Side-chain swaps in a minibinder for an oyster esterase-domain protein

The surface covered by the binder consisted of a target strand, the loops at its ends and several neighbouring helices. It offered backbone hydrogen bonds, hydrophobic side chains and scattered charges. The target was an SGNH hydrolase-type esterase domain-containing protein from Crassostrea gigas, and the binder was an 84-residue minibinder. All structures and outcomes here were computed, and experiments might show something different.

Target sequence: MPKIKCLLKVEDPPNFLVLHCGGNNIPGDKGEKSVDLRLKINNTLVSFAKLLPDTVLVWSQILPCQHWRGGVDHEATDMVRKRLNSFVATALIRTGGKYIRYPEIQIDCPHLFAPDGVHLSELGNQFFLYRLQQGLQTFITKPTEKVSPKLGELGPWLCYD

Starting binder: RLRFPYRLRRDGDGFRVYDSDGRLLARIESDDPDEAARAIREVIRAQGDDIDDSTIRLAVRLLARLGVEVLLTPNGFVILFLKN

Modelled complex:
């Protein structure tokens, strides 16, 4: 993180800075390490906001996994993921940031995951890339929007075979 | 030893990999995102670091599709988007 800040000081600031990270850091237990991760992410976002006052910060939803690495309680770990996403999105939106969701990518849609249940399938990758691009385009054209479009606005276009 | 972030940029039909100091580590001459992602991971591993294959694969596809800049971190990626 500090080296990213140094890099941004030397170059022209971006219009958007999208963070898609933290999935590998989600603790298997729900205890104090989950709180520490939220604090660490929040402090990083505050620092970026101060360094880059004209840059729009965007949180990209940490994706679910059907199988979490590290020998953990998978349902509990997914709940930590959901709560982390909600915490970060809420904090960013209050300060002028944005949030990108991936409504099609759900654990009950196994064809969007590779056989290992961790990586996205080719179809899952297509949904991820499309929603990320669509989210950025929405924020460029409609600056008052805080959250990427809901399922159903683009679902029929993405879900046809 | 951690030398994150690594910067990825599109370069013609391939990709360039830079370290956190801006030093060019490699040029990957492949238009296949999966082959390129594997090559990029090996470059990073040669520096003594590692990063999840899924993260690199998504980053390479983002570079190819959207023409953005991507910084790889140990826990994900950062996208730098400059509006024209």
């Amino acid at each position: 993180m500090p080296k990213i800040k140094c890099l941004l000081k030397v170059e022209d600031p971006p219009n958007f800075l999208v963070l898609h990270c933290g999935g590998n850091n989600i603790p298997g237990d729900k205890g104090e390490k989950s709180v520490d991760l939220r604090l660490k992410i929040n402090n990083t976002l505050v620092s970026f906001a101060k360094l880059l006052p004209d840059t729009v910060l965007v949180w990209s939803q940490i994706l679910p996994c059907q199988h979490w690495r590290g020998g953990v309680d998978h349902e509990a770990t997914d709940m930590v993921r959901k709560r982390l996403n909600s915490f970060v999105a809420t904090a960013l939106i209050r300060t002028g940031g944005k949030y990108i969701r991936y409504p099609e990518i759900q654990i009950d849609c196994p064809h969007l995951f590779a056989p290992d249940g961790v990586h996205l399938s080719e179809l899952g990758n297509q949904f991820f890339l499309y929603r990320l691009q669509q989210g950025l385009q929405t924020f460029i054209t409609k600056p008052t929007e805080k959250v990427s479009p809901k399922l159903g606005e683009l679902g029929p276009w993405l879900c046809y075979d | 030893r951690l030398r994150f972030p690594y910067r990825l940029r599109r370069d013609g039909d391939g990709f360039r990999v830079y370290d956190s100091d801006g030093r060019l580590l490699a040029r990957i001459e492949s238009d296949d995102p999966d082959e390129a992602a594997r090559a990029i991971r090996e470059v990073i591993r040669a520096q003594g670091d590692d990063i999840d294959d899924s993260t690199i694969r998504l980053a390479v596809r983002l570079l190819a599709r959207l023409g953005v800049e991507v910084l790889l971190t140990p826990n994900g990626f950062v996208i730098l988007f400059l509006k024209n």

In the starting design, the binder's fifth strand paired with the target backbone from Asn15 to His20, while its second helix lay against target Phe128, Leu129 and Leu132. Each mutant was built from and compared with the current lead, the best design up to that point.

The Phe4→Met variant of the binder was predicted to keep about the same affinity. Both side chains merely brushed target Lys3 from a binder loop, so there was probably little to gain or lose. The starting design remained the current lead.

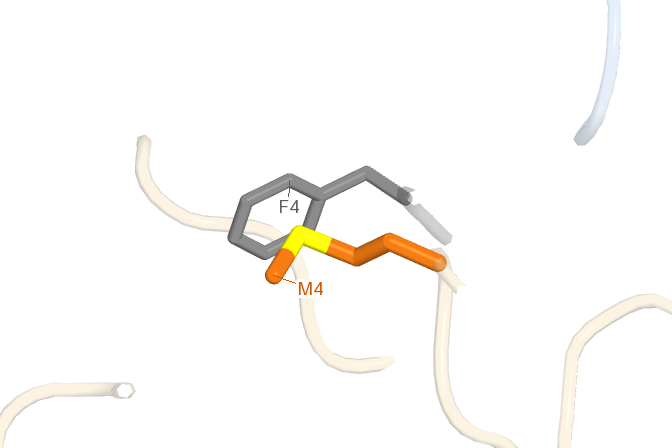
The binder's Phe4→Met swap, with no target residue near enough to draw; close-ups show old side chains in gray, new ones in orange and target residues in blue. In every panel, a dashed line is a polar contact in that particular model; a bond that most other predictions lack is treated as absent in the text.

Swapping in Leu66→Gln, Phe77→Thr and Lys83→Ile left a far weaker binder in the prediction. Loop residues Leu66 and Lys83 had met target Gln133 and Asn15, respectively, while Phe77 in the pairing strand had rested against target His20 and Phe128. The mutant could not be placed reliably on the target, and no single swap could be blamed.

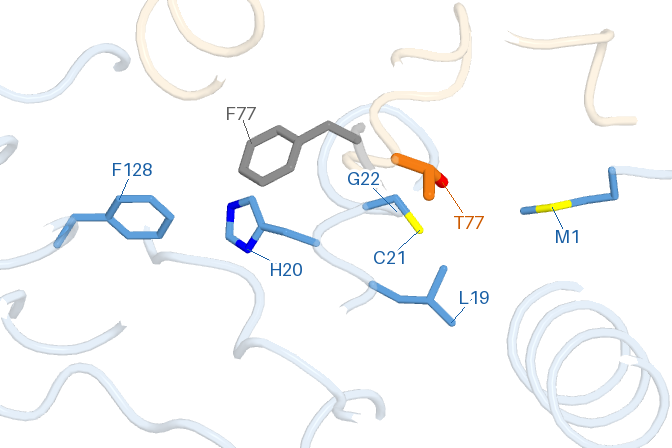
Phe77→Thr, with the mutant laid onto the earlier pose, beside target Leu19, His20, Cys21 and Phe128.

With Arg65→Pro, Phe77→Met and Phe81→Tyr, the modelled association seemed to hold. Loop residue 65 lost its packing against target Leu129, and Met77 kept target His20 but not Phe128. Tyr81, like the phenylalanine before it, lay against target Phe16 and Ile140. Both strand positions retained their backbone hydrogen bonds, which may explain the tolerance. The swaps were not carried forward.

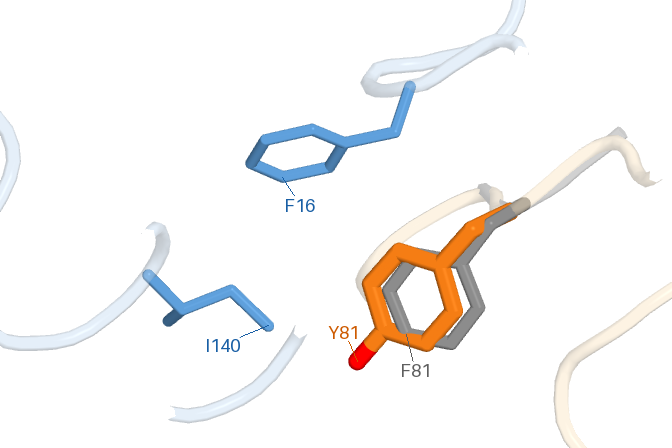
Phe81→Tyr beside target Phe16 and Ile140.

Our model suggested that Arg57→Gln had little effect on recognition of the target. Neither side chain made a lasting target contact from this second-helix position, and the current lead stayed unchanged.

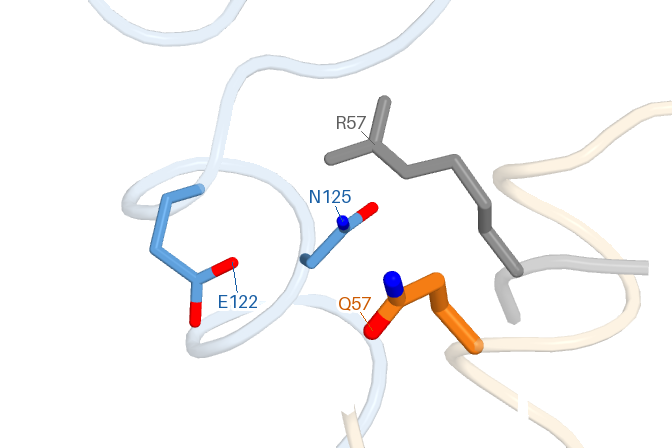
Arg57→Gln with target Glu122 and Asn125.

The interaction made by the Phe4→Tyr variant roughly kept the predicted strength of the current lead. Tyrosine, too, only grazed target Lys3. Elsewhere, binder Ser54 gained a hydrogen bond to target His119 and binder Asn75 lost one to target Asn25. The swap was not kept.

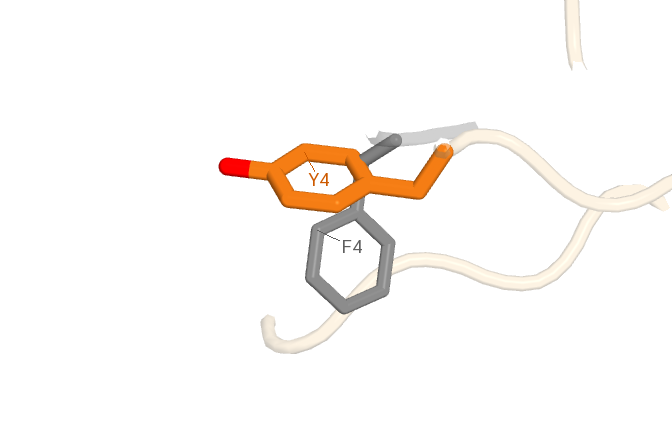
Phe4→Tyr, with no target residue close enough to be drawn.

The Leu62→Asp variant suffered a large loss of predicted affinity. Leucine had reached from the second helix to target Leu129 and Leu132, whereas the mutant had no dependable bound arrangement. Burying a carboxylate among leucines strips away its water without supplying polar partners, a likely reason for the loss.

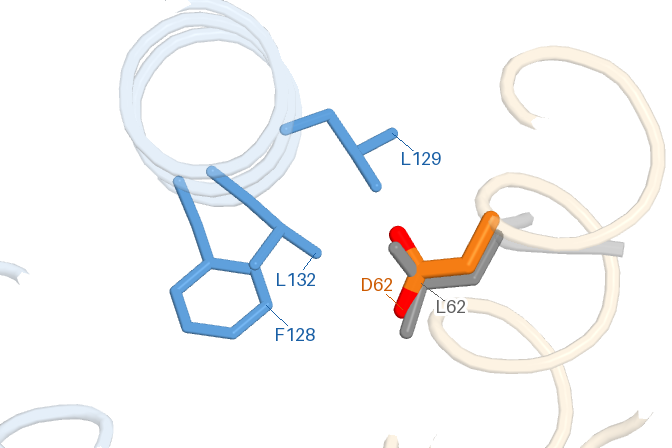
Leu62→Asp with target Phe128, Leu129 and Leu132.

Swapping in Asn75→Val was predicted to leave a weaker binder. In the loop before the pairing strand, valine preserved the backbone hydrogen bond with target Gly22 but lost asparagine's hydrogen bond to target Asn25. A branched, nonpolar side chain may have been a poor match for these polar surroundings.

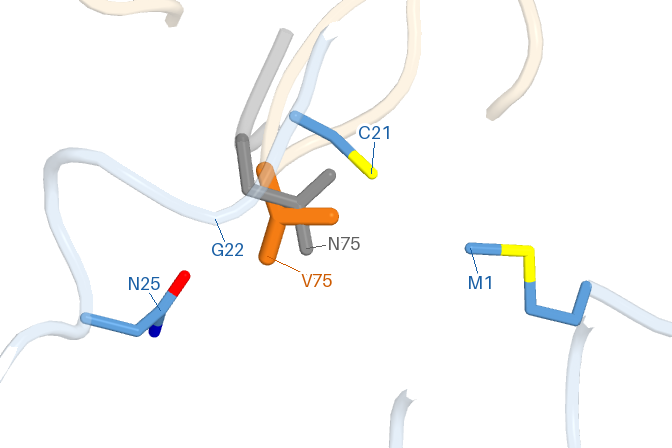
Asn75→Val with target Met1, Cys21, Gly22 and Asn25.

With Asn75→Asp, the computed association seemed to improve. Aspartate lost asparagine's hydrogen bonds and only skimmed target His20, Cys21, Gly22, Asn24 and Asn25, so the contacts did not explain the gain. This mutant became the current lead.

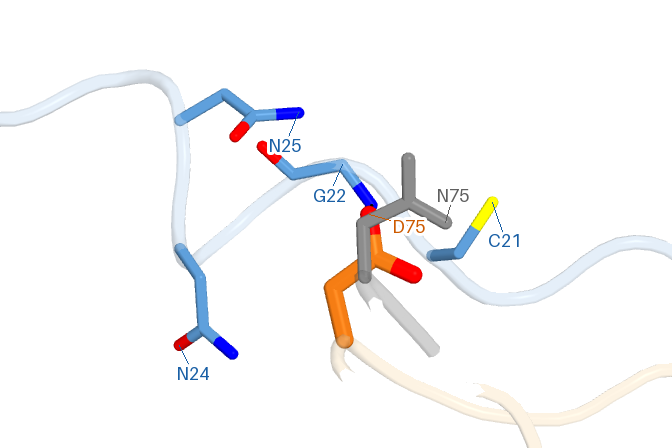
Asn75→Asp with target Cys21, Gly22, Asn24 and Asn25.

Our model suggested that Leu82→Phe greatly enhanced recognition of the target. Just beyond the pairing strand, leucine had made only glancing contact with target Pro13, Pro14 and Asn15. Phenylalanine settled against the prolines. Aromatic faces pack well on proline rings, which plausibly accounted for the gain. Phe82 joined Asp75 in the current lead.

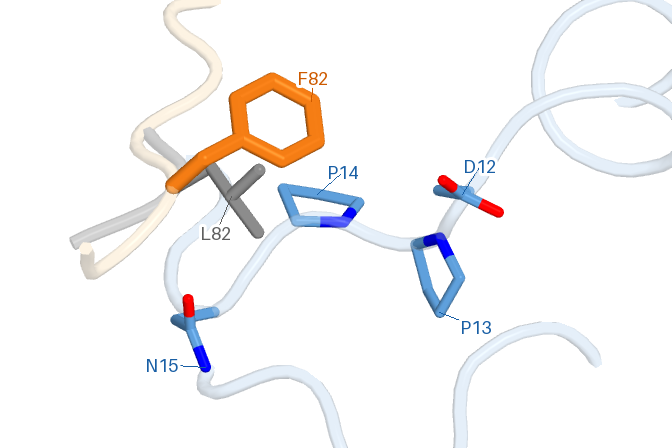
Leu82→Phe with target Asp12, Pro13, Pro14 and Asn15.

The interaction made by the Leu58→Val, Phe77→Tyr and Leu80→Val variant lost much of its predicted strength against the current lead. Val58 in the second helix no longer reached target Leu129, and Val80 in the pairing strand no longer reached target Leu17, while Tyr77 kept the old contacts. Salt bridges from binder Arg7 and Arg9 to target Glu11 also disappeared. Shorter side chains may have loosened the fit, although a cost from the added hydroxyl could not be excluded.

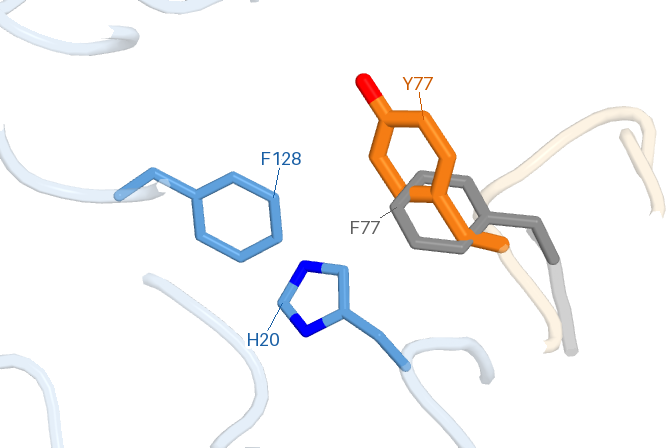
Phe77→Tyr beside target His20 and Phe128.

The Leu58→Phe, Phe81→Tyr and Lys83→Ile variant lost a great deal of predicted affinity. The binder shifted on the target, and none of the new residues held a stable contact. Gone were Leu58's packing on target Asn125, Phe128 and Leu129, Phe81's strand pairing and Lys83's hold on target Asn15 and Ile140. Tyr81 had been tolerated in an earlier combination, which pointed tentatively to the other swaps. The current lead stood.

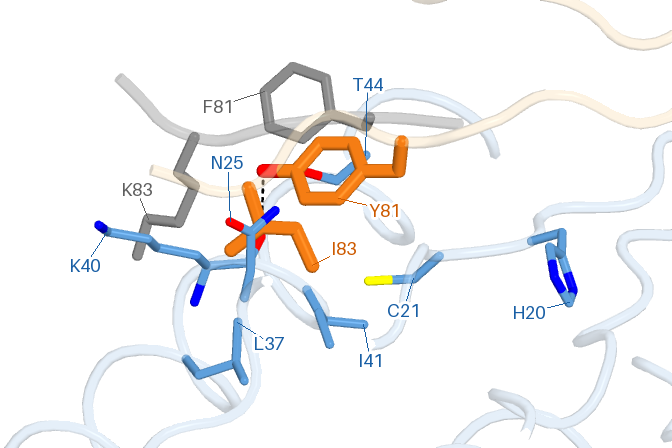
Phe81→Tyr and Lys83→Ile, with the old binder laid onto the new pose, near target His20, Cys21, Asn25, Leu37, Lys40, Ile41 and Thr44.

Swapping in Leu66→Asn, Leu80→Arg and Phe81→Trp was predicted to leave a stronger binder. Asn66 gave up leucine's packing on target Leu132 and Gln133. Arg80 kept target Pro14, traded Leu8 and Leu17 for Leu7, and hydrogen-bonded to the backbone of target Asp12, showing how arginine can pack with its stem and bond with its tip. Trp81 retained the strand pairing and target Phe16, and met Leu136 in place of Ile140. Binder Ser20 and Asp21 also gained polar contacts with target Lys3. The credit could not be divided, and all three swaps entered the current lead.

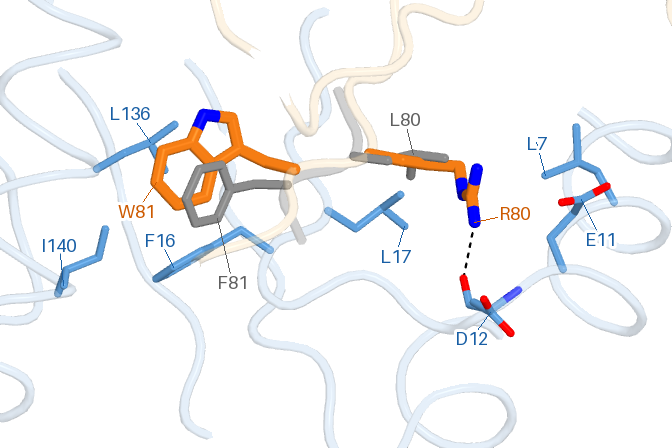
Phe81→Trp and Leu80→Arg with target Leu7, Glu11, Asp12, Phe16, Leu17, Leu136 and Ile140.

With Asp75→Gln, Phe82→His and Lys83→Asp, the modelled association seemed to deteriorate sharply. In the current lead, Asp75 nestled against target Cys21 and Asn24 and hydrogen-bonded to the Gly22 backbone, whereas Gln75 made only a backbone bond with Gly22. His82 kept target Pro14 but lost Asp12 and Pro13, and Asp83 retained lysine's contacts despite the reversed charge. Poorer packing at both ends of the strand was a plausible cause.

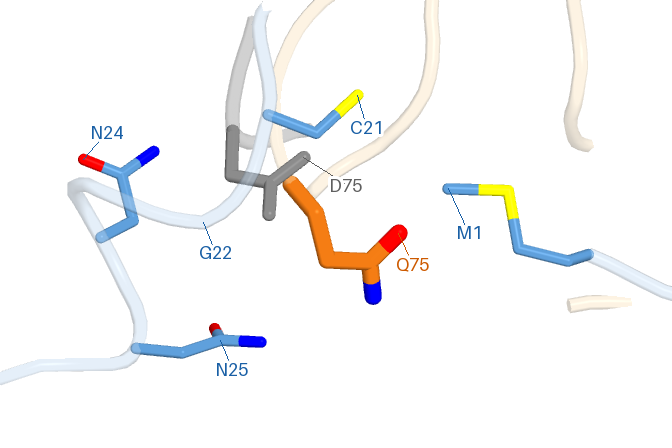
Asp75→Gln with target Met1, Cys21, Gly22, Asn24 and Asn25.

Our model suggested that Leu62→Met left recognition about the same. Methionine lost target Leu129 but kept Leu132, which binder Ile79 also regained. Set beside the aspartate result, this implied that hydrophobic character mattered more here than exact shape. The current lead retained leucine.

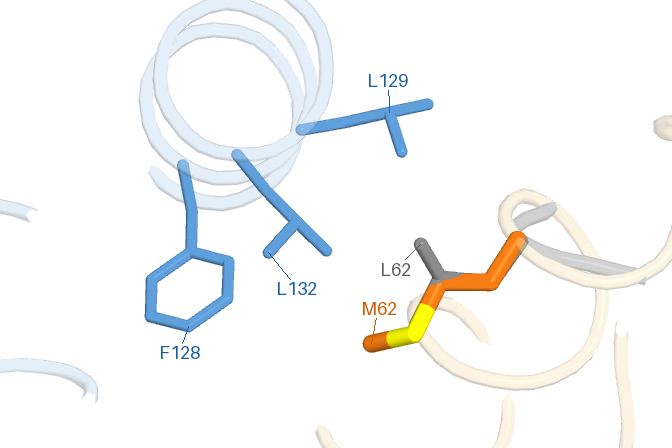
Leu62→Met with target Phe128, Leu129 and Leu132.

The interaction made by the Asp52→His, Arg80→Tyr and Trp81→Met variant lost predicted strength against the current lead. Loop residue 52 stayed against target His119 and shed its like-charge approach to target Asp116. Tyr80 returned to target Leu8 and Leu17 but lacked the bond to Asp12, while Met81 kept tryptophan's contacts and added target Ile140. Losing arginine's hydrogen bond or the aromatic ring at 81 may have outweighed these apparent benefits.

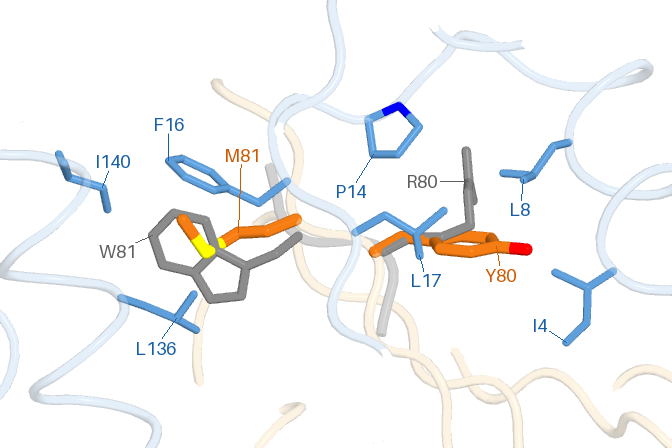
Arg80→Tyr and Trp81→Met with target Leu8, Pro14, Phe16, Leu17, Leu136 and Ile140.

The Arg57→His, Pro74→Arg and Asp75→Glu variant was predicted to lose affinity. In the current lead, Arg57 formed a salt bridge with target Glu122, but histidine only brushed target Asn125. Loop residue 74 lost its backbone hydrogen bond to target Asn24. Glu75 bonded to target Gly22 through its backbone and lacked aspartate's packing on Cys21 and Asn24, hinting that length mattered even with the charge conserved. Any of the swaps could have contributed, and none was kept.

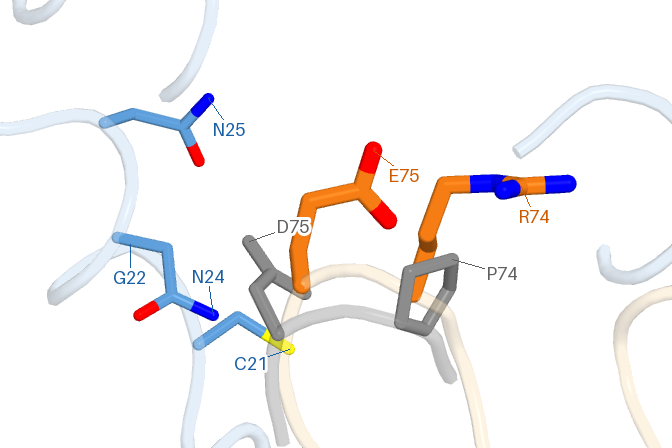
Asp75→Glu and Pro74→Arg with target Cys21, Gly22, Asn24 and Asn25.

The best design overall carried Leu66→Asn, Asn75→Asp, Leu80→Arg, Phe81→Trp and Leu82→Phe. It was predicted to bind far better than the start, and its interface was modelled with confidence.

Final binder: RLRFPYRLRRDGDGFRVYDSDGRLLARIESDDPDEAARAIREVIRAQGDDIDDSTIRLAVRLLARNGVEVLLTPDGFVIRWFKN

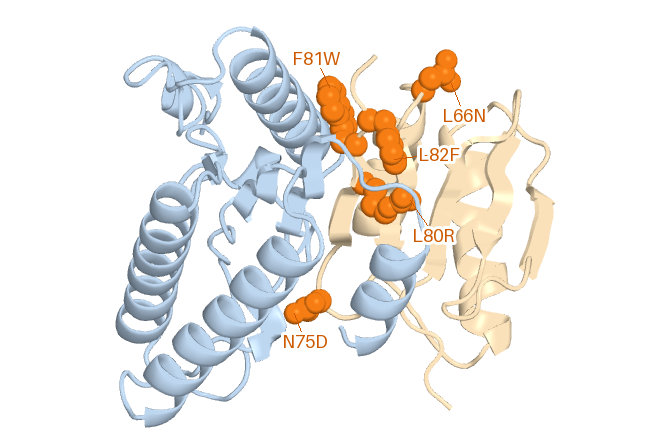
The final complex, with the target in pale blue, the binder in pale orange and side chains that differ from the start as orange spheres.

The predictions favored a binder that paired with the target strand through the backbone of positions 77, 79 and 81, supported by hydrophobic residues at 58 and 62 against the target helix bearing Phe128 and Leu132. The clearest preferences flanked the pairing strand: aspartate at 75 near target Gly22, and phenylalanine at 82 against target Pro13 and Pro14. Arginine at 80 and tryptophan at 81 were favored as a package with asparagine at 66. The predictions argued against aspartate at 62 and valine at 75. Less certainly, since those swaps came in groups, they also disfavored resizing Leu58, lengthening Asp75, placing small side chains at 77 or 80, and replacing Phe82 or Lys83.